User: An arginine sits on one helix of my target, the methylated-DNA--protein-cysteine methyltransferase from Neiella, and a 94-residue minibinder is modelled against it. How do they meet?

Target: MSQLHYHLFATPLGDMIAVTDALQPHSPLVRLEFEDSFRGDLSTASLAANHPVLTETENQVNEYFAATRTNFDLPLAPIGTPFQQSVWQVLRSISYGTSRSYSEQASQIGHPKAVRAVGAANGQNPIAIIIPCHRVIARNGKLTGYAGGLRRKQWLRDFEHC

Starting binder: SSEMWDRLEESLDETERRLSEVDSLRDAHDLAIDFLSLLQVGYPLSDENDEKIDEVFDRVRELRESDDPDAMEKIKEAVRELIDDLREYVREQR

Folding the sequences together gives this model.
């Protein structure tokens, strides 16, 4: 059983917790969430603030908030069902400052009727910001579901000029 | 196929059993969302059942976001009602 390791760091939107599933220096990021809405389980996890992937996650997130980075280059392994993983994979193709509708996302993954299921999977995104579910909205422009709260979703969209 | 309907019945039974075990709004919501997603992606259900699934999605989301102290139990009830409808639908397909 792999040992979870985590690092907590500040951002303009609140503290975030980054999690990797092993101590090896190339072990992927499996979770990045705001501390106050964290959905992971750290009960058996170890603090690892010096882990190379977790340190680099903080660095790239800092660059993002400083507006000097628009794309992330980190090893990711979000944990989820095959359907969730297909939804999150399509999210990664949405460019900084652009938007997609949930209907478009559902069509891209081959399940055009499953718009609400796609919306739910977006709301369960375990790697905030880097997997950019803040770039997906309803066709009518309404914000729905975001793991870190709708105020943060709106802020990120305004920040990127979506 | 008969195997597909057997798998759906197993999923209905398992979900009903797991609903009785959850004891938080978050867990009830997450169980409901996973189940509804499985139904919508994994099975060739009728348009009527797809509409029911969408309605339950909306209901579950509204309850999760509400201050209703009974929200967890109302989510469970909405999912159980859908399970009963789908059991009847499966019986009609056999």
């Amino acid at each position: 059983m792999s040992q979870l390791h985590y690092h907590l760091f500040a951002t303009p939107l609140g503290d975030m917790i980054a999690v990797t599933d092993a101590l090896q220096p190339h072990s992927p990021l499996v979770r990045l969430e705001f501390e106050d809405s964290f959905r992971g389980d750290l009960s058996t996890a170890s603090l690892a603030a010096n882990h190379p992937v977790l340190t680099e996650t903080e660095n790239q997130v800092n660059e993002y908030f400083a507006a000097t980075r628009t794309n992330f280059d980190l090893p990711l392994a979000p944990i989820g069902t095959p359907f969730q993983q297909s939804v999150w994979q399509v999210l990664r193709s949405i460019s900084y400052g652009t938007s997609r509708s949930y209907s478009e996302q559902a069509s891209q993954i081959g399940h055009p009727k499953a718009v609400r299921a796609v919306g739910a999977a977006n709301g369960q995104n375990p790697i905030a910001i880097i997997i950019p579910c803040h770039r997906v909205i309803a066709r009518n422009g309404k914000l729905t579901g975001y793991a870190g709260g709708l105020r943060r979703k709106q802020w990120l969209r305004d920040f990127e000029h979506c | 196929s008969s195997e597909m309907w057997d798998r759906l019945e197993e999923s209905l039974d398992e979900t009903e059993r797991r609903l009785s075990e959850v004891d938080s709004l978050r867990d009830a919501h997450d169980l409901a969302i996973d189940f509804l997603s499985l139904l919508q992606v994994g099975y060739p259900l009728s348009d009527e059942n797809d509409e029911k699934i969408d309605e339950v999605f909306d209901r579950v989301r509204e309850l999760r976001e509400s201050d209703d102290p009974d929200a967890m139990e109302k989510i469970k009830e909405a999912v159980r009602e859908l399970i009963d409808d789908l059991r009847e639908y499966v019986r009609e397909q056999r």

Expert: That arginine is the target's R116, which meets D54, F57 and D58 on binder helix 3. Nearby, the binder's D47 and D50 pair with target K113. Binder helix 2 lies across target F83, H111, A114 and A120, and also reaches R39 and Q124. Every structure and every effect on binding here is a computed judgement of a predicted interface, not a measurement.

User: If R61F were the only change to the starting binder, would binding stay the same?

Expert: No, it is predicted to increase. R61, on binder helix 3, has no stable contact with the target, whereas F61 rests against target R116 and A120. The ring probably helps by covering nonpolar surface, and it removes a positive charge near the target's arginine. This design becomes the incumbent, the best so far and the basis for the next trial.

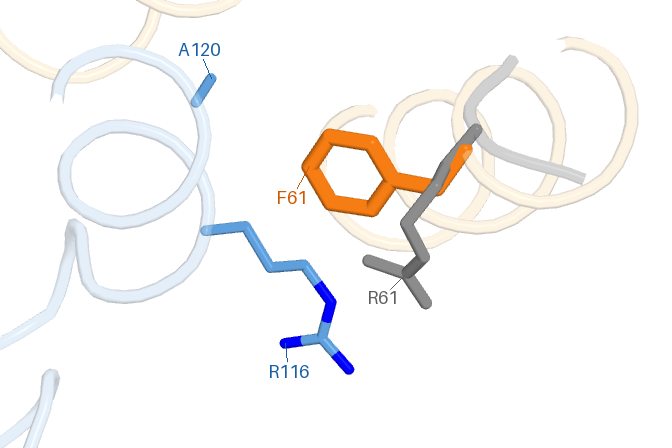
R61F beside target R116 and A120, with the old side chain gray, the new one orange and target residues blue. These views use one predicted model apiece and draw its polar contacts as dashes; the description keeps to bonds found in a majority of the models.

User: How does D58V alter the way the binder recognises the target?

Expert: Predicted recognition worsens sharply. D58, on binder helix 3, both packs against target R116 and forms a salt bridge with it. Valine keeps only the packing, suggesting that the charge matters. Binder Q40 gains a hydrogen bond to the backbone of target A117, but the incumbent stays.

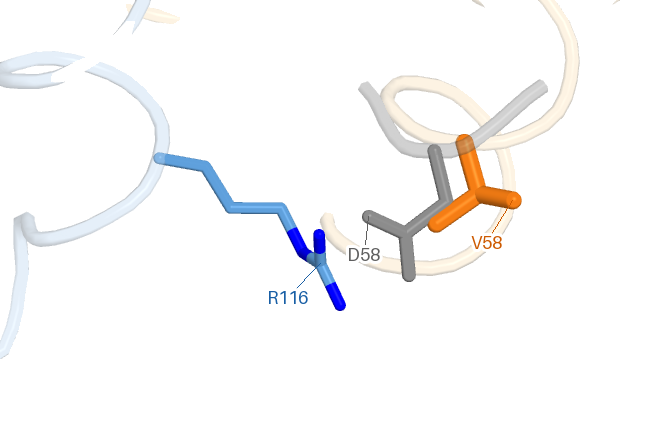
D58V with target R116.

User: Can you tell me whether V41K/D54L/F57H damages the interface?

Expert: Yes, binding is expected to suffer badly, and the variant is dropped. In the incumbent, V41 on helix 2 touches target F83 and H111, while on helix 3 D54 pairs with target R116 and F57 lies against R116 and A117. The variant cannot be placed reliably, so its contacts are unknown and no single substitution can be blamed.

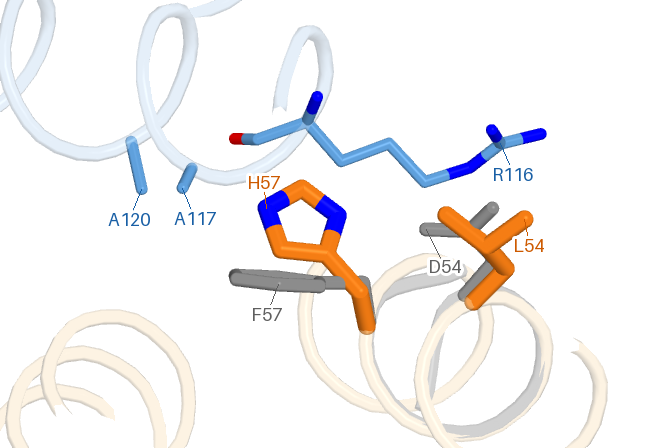
D54L and F57H, laid onto the earlier design's pose, with target R116, A117 and A120.

User: Is binding lower or higher after D58N?

Expert: Much lower, by prediction, so D58 stays. Asparagine is close to aspartate in shape, and it still packs against target R116 and hydrogen-bonds to it. What it lacks is the negative charge, which strengthens the inference that this position needs a salt bridge.

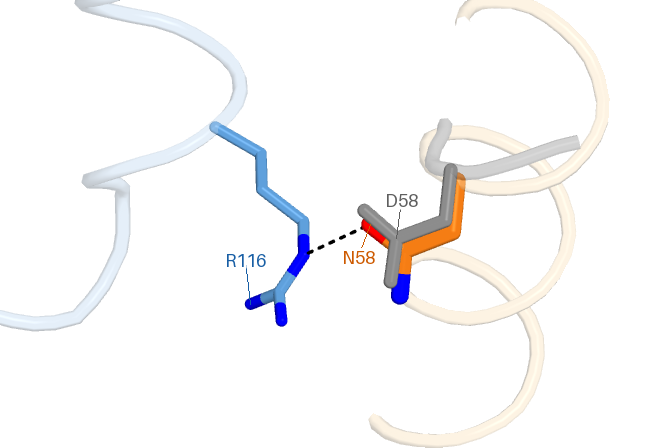
D58N with target R116.

User: With S37Y as the only difference from the incumbent, would binding remain the same?

Expert: No, the prediction is a large decrease, and the incumbent holds. S37, on binder helix 2, sits against target F83. Tyrosine touches both F83 and A117, but binder V41 loses its own contact with F83. The large ring may crowd a closely fitted spot and displace its neighbour.

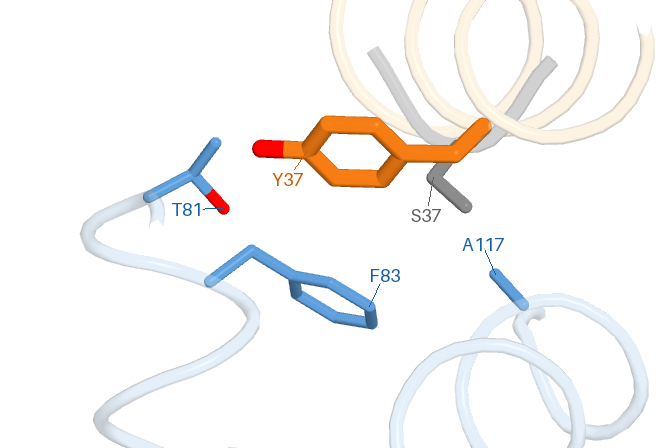
S37Y with target T81, F83 and A117.

User: What does F61I do to recognition?

Expert: Modelled recognition worsens, so F61 is kept. Isoleucine does not hold the ring's contacts with target R116 and A120. Helix 2 also resettles: binder S37 and Q40 gain contact with target A117, while I33 leaves target A120 and S37 leaves target F83. Being hydrophobic seems insufficient here without the right reach and shape.

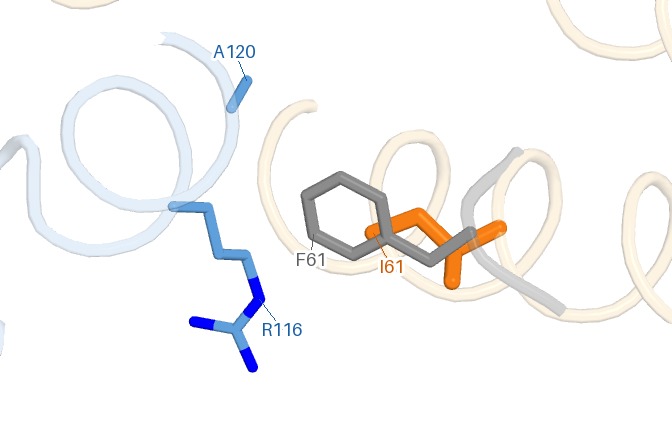
F61I with target R116 and A120.

User: Does Q40L harm the interface?

Expert: Yes, predicted binding suffers, and Q40 stays. This glutamine on binder helix 2 packs against target A114, whereas leucine only grazes A114 and A117. The slimmer glutamine may fit better, and its amide can hydrogen-bond to the target's backbone, as some variants show.

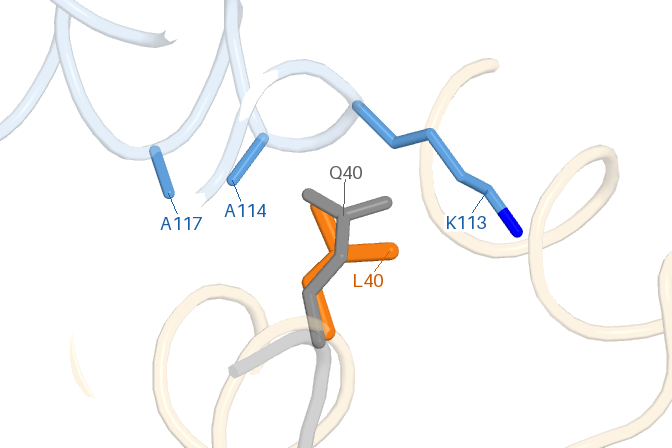
Q40L with target K113, A114 and A117.

User: After F57N, is binding lower or higher?

Expert: It is predicted to be far lower, and the incumbent stands. The binder's F57 lies against target R116 and A117, but with asparagine there the binder has no dependable placement. Since this is a lone substitution, it suggests that the large nonpolar ring helps seat helix 3.

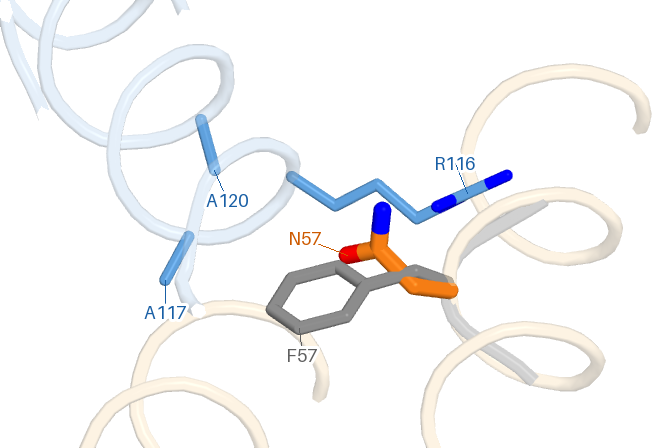
F57N, laid onto the earlier design's pose, with target R116, A117 and A120.

User: Would binding stay the same with F61W alone?

Expert: No, it is expected to decrease, so F61 remains. Tryptophan gives up target R116 and A120, instead touching target L143 and T144 and hydrogen-bonding to the backbone of K142. Binder Q40 gains its bond to target A117, while S37 loses target F83. The larger ring apparently does not suit the space that phenylalanine fills.

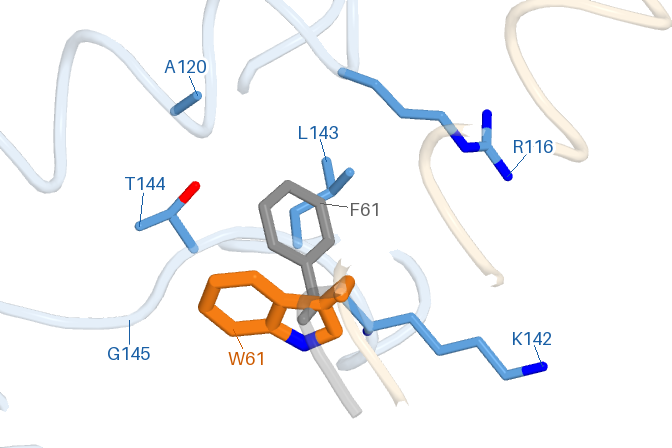
F61W with target R116, A120, K142, L143, T144 and G145.

User: How does D58G change recognition?

Expert: It worsens greatly in the prediction, and D58 is retained. Glycine loses the salt bridge and hardly reaches target R116. New contacts appear, from binder Q40 to target A117, the D54 backbone to target R116 and F57 to target A120, while S37 loses target F83. They evidently cannot replace the charge, and glycine may also loosen the helix.

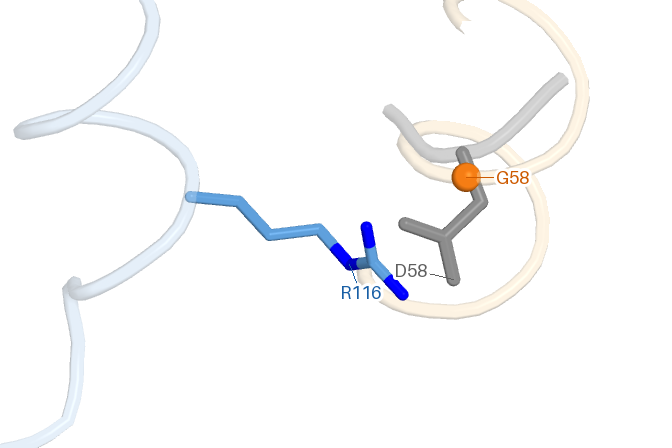
D58G with target R116.

User: Would V41L damage the interface?

Expert: Yes, modelled binding suffers, and V41 is kept. Leucine touches target F83 and H111 just as valine does, but binder S37, a turn away, loses F83. The longer side chain may hold helix 2 slightly off the target.

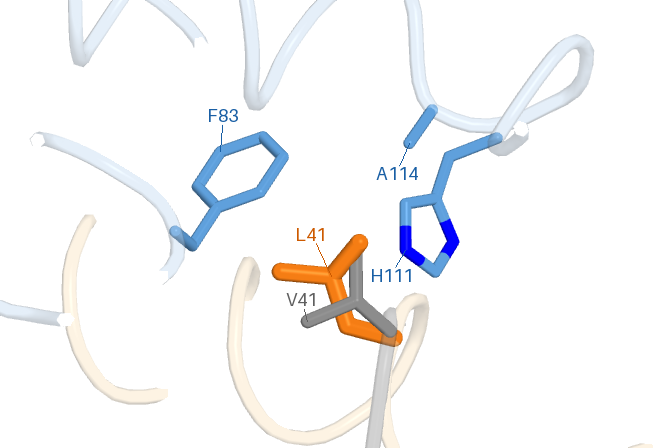
V41L with target F83, H111 and A114.

User: Does F61D leave binding lower or higher?

Expert: Lower, as computed, so the incumbent is unchanged. An acid near target R116 might seem attractive, but D61 finds no lasting partner and forfeits the packing on R116 and A120. Again binder Q40 gains target A117 and S37 loses target F83. This position appears to reward a fitted ring more than a complementary charge.

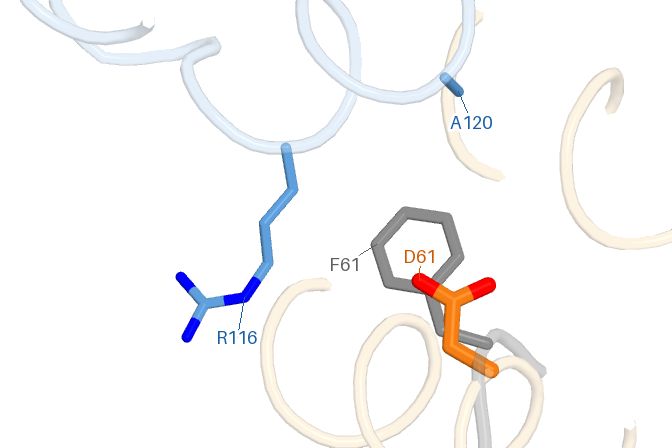
F61D with target R116 and A120.

User: If S20A/S37T/V56A were all that differed from the incumbent, would binding remain the same?

Expert: No, it is predicted to increase, and this becomes the new incumbent, with F61 retained. Binder positions 20, on helix 1, and 56, on helix 3, have no stable target contact before or after. T37 keeps serine's contact with target F83 and adds A117. Binder Q40 hydrogen-bonds to the A117 backbone, and D58 stops packing on target R116 but keeps its salt bridge.

Threonine's extra methyl may fill space without tyrosine's crowding, and alanines generally favor helices. Since the substitutions come together, none can be given the credit.

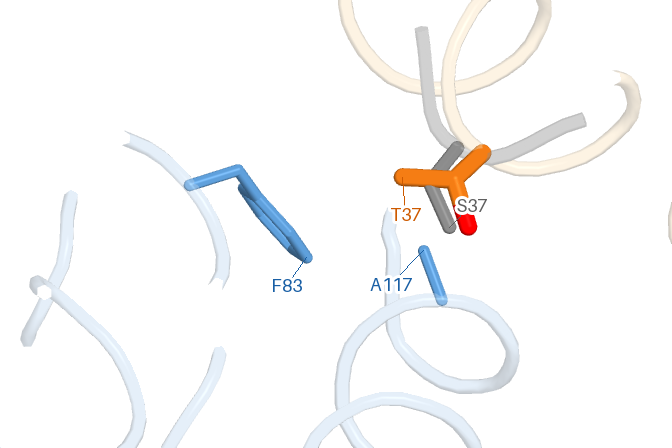
S37T with target F83 and A117.

User: How does D50V affect recognition?

Expert: Predicted recognition worsens, so D50 stays. This aspartate on binder helix 3 forms a salt bridge with target K113, while valine makes no lasting contact. Binder R26 gains a hydrogen bond to the backbone of target F38, and D58 packs on target R116 again, but these apparently do not repay the lost charge pair.

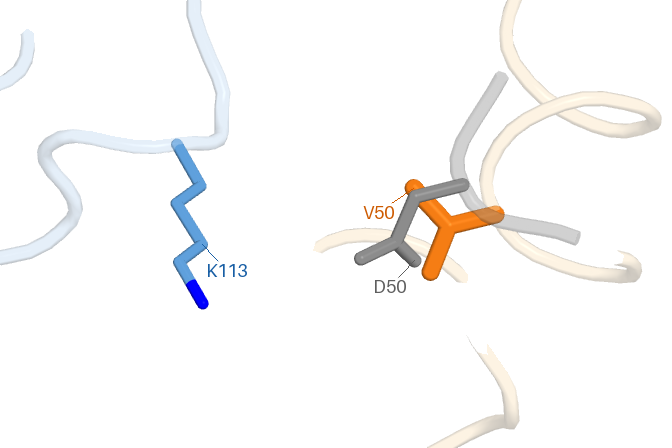
D50V with target K113.

User: Can you say whether D47E hurts the interface?

Expert: No, binding is expected to hold about level, and the incumbent stays. Although binder D47 pairs with target K113 in the starting design, it only brushes that lysine in the incumbent. Glutamate keeps the charge but makes no stable contact, so there is probably little to lose.

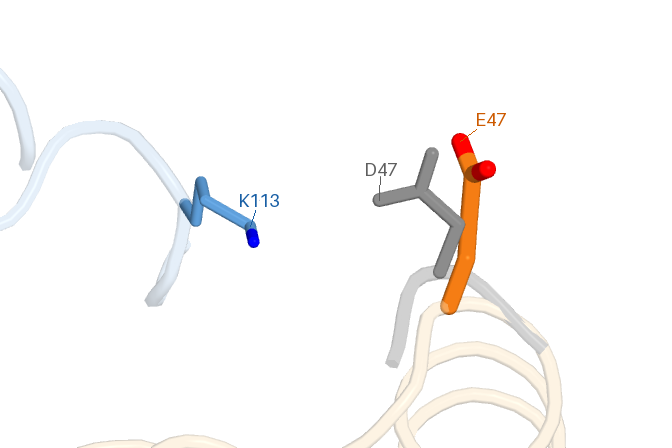
D47E with target K113.

User: Is binding lower or higher after D47T/F57Y/D58S?

Expert: Far lower in the prediction, and none of these is carried forward. Binder T47 loses the faint touch on target K113, Y57 keeps the ring's contacts with target R116 and A117, and S58 loses the salt bridge to R116. That last loss is the likeliest cause, given the other substitutions at 58, but this trial cannot show whether the threonine or tyrosine is harmless.

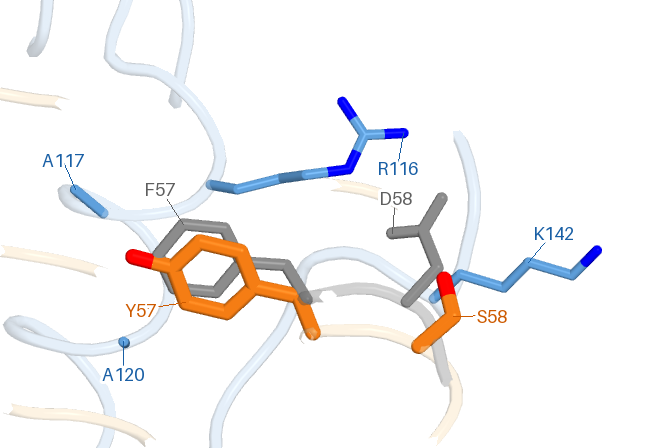
F57Y and D58S with target R116, A117, A120 and K142.

User: With only R26E added to the incumbent, would binding remain the same?

Expert: Yes, it is predicted to stay about the same, so R26 is left in place. This arginine on binder helix 2 packs against target R39 and hydrogen-bonds to its backbone, but also brings like charges together. Glutamate makes no stable contact. Losing the repulsion may offset losing the contacts, or this edge may simply contribute little.

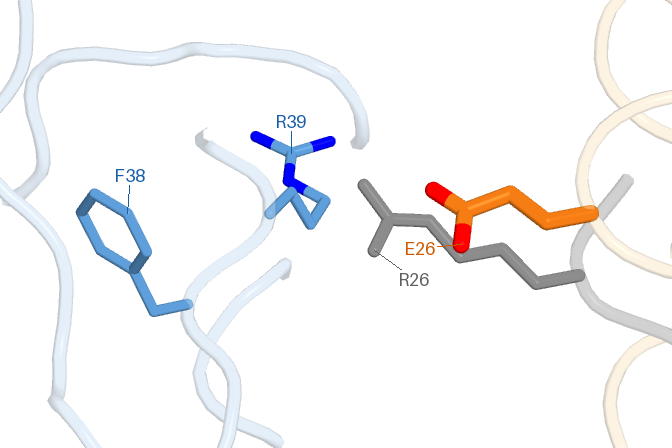
R26E with target F38 and R39.

User: Which design comes out best overall?

Expert: The one carrying S20A/S37T/V56A/R61F. It is predicted to bind better than the starting design, and its interface is modelled with confidence.

Final binder: SSEMWDRLEESLDETERRLAEVDSLRDAHDLAIDFLTLLQVGYPLSDENDEKIDEAFDRVFELRESDDPDAMEKIKEAVRELIDDLREYVREQR

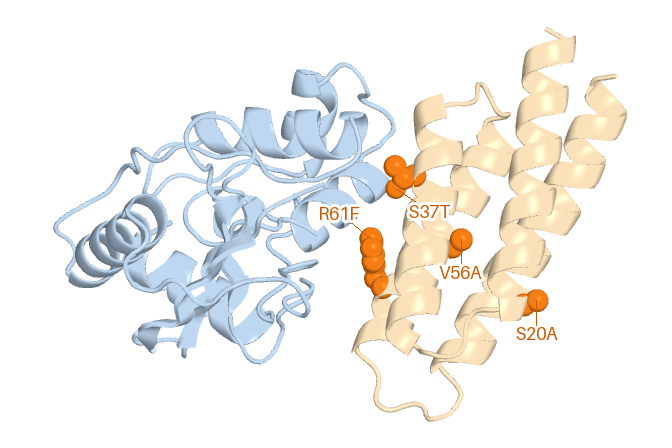
The whole final complex, with the target pale blue, the binder pale orange and side chains that differ from the start as orange spheres.

User: What does this target want from a binder?

Expert: The predictions favor surrounding target R116 with acids and aromatic rings. Binder position 58 needs its negative charge, as even asparagine fares far worse. Phenylalanine suits 57, and at 61 it beats arginine, isoleucine, tryptophan and aspartate. Binder D54 also pairs with R116, though it is never changed alone, and D50 is worth keeping for target K113.

Along binder helix 2, they favor compact side chains facing target F83: threonine or serine at 37 and valine at 41, with glutamine at 40 against target A114 and A117. Binder I33 on target A120 and D30 on target Q124 complete the interface but are untested, while binder positions 26 and 47 each tolerate the glutamate tried there.

The changes to avoid, by these predictions, are neutralising binder 50 or 58, trading the ring at 57 for a small polar group, putting leucine at 40 and adding bulk at 37 or 41. New contacts alone are a poor guide, since several variants gain them and are still predicted to bind worse.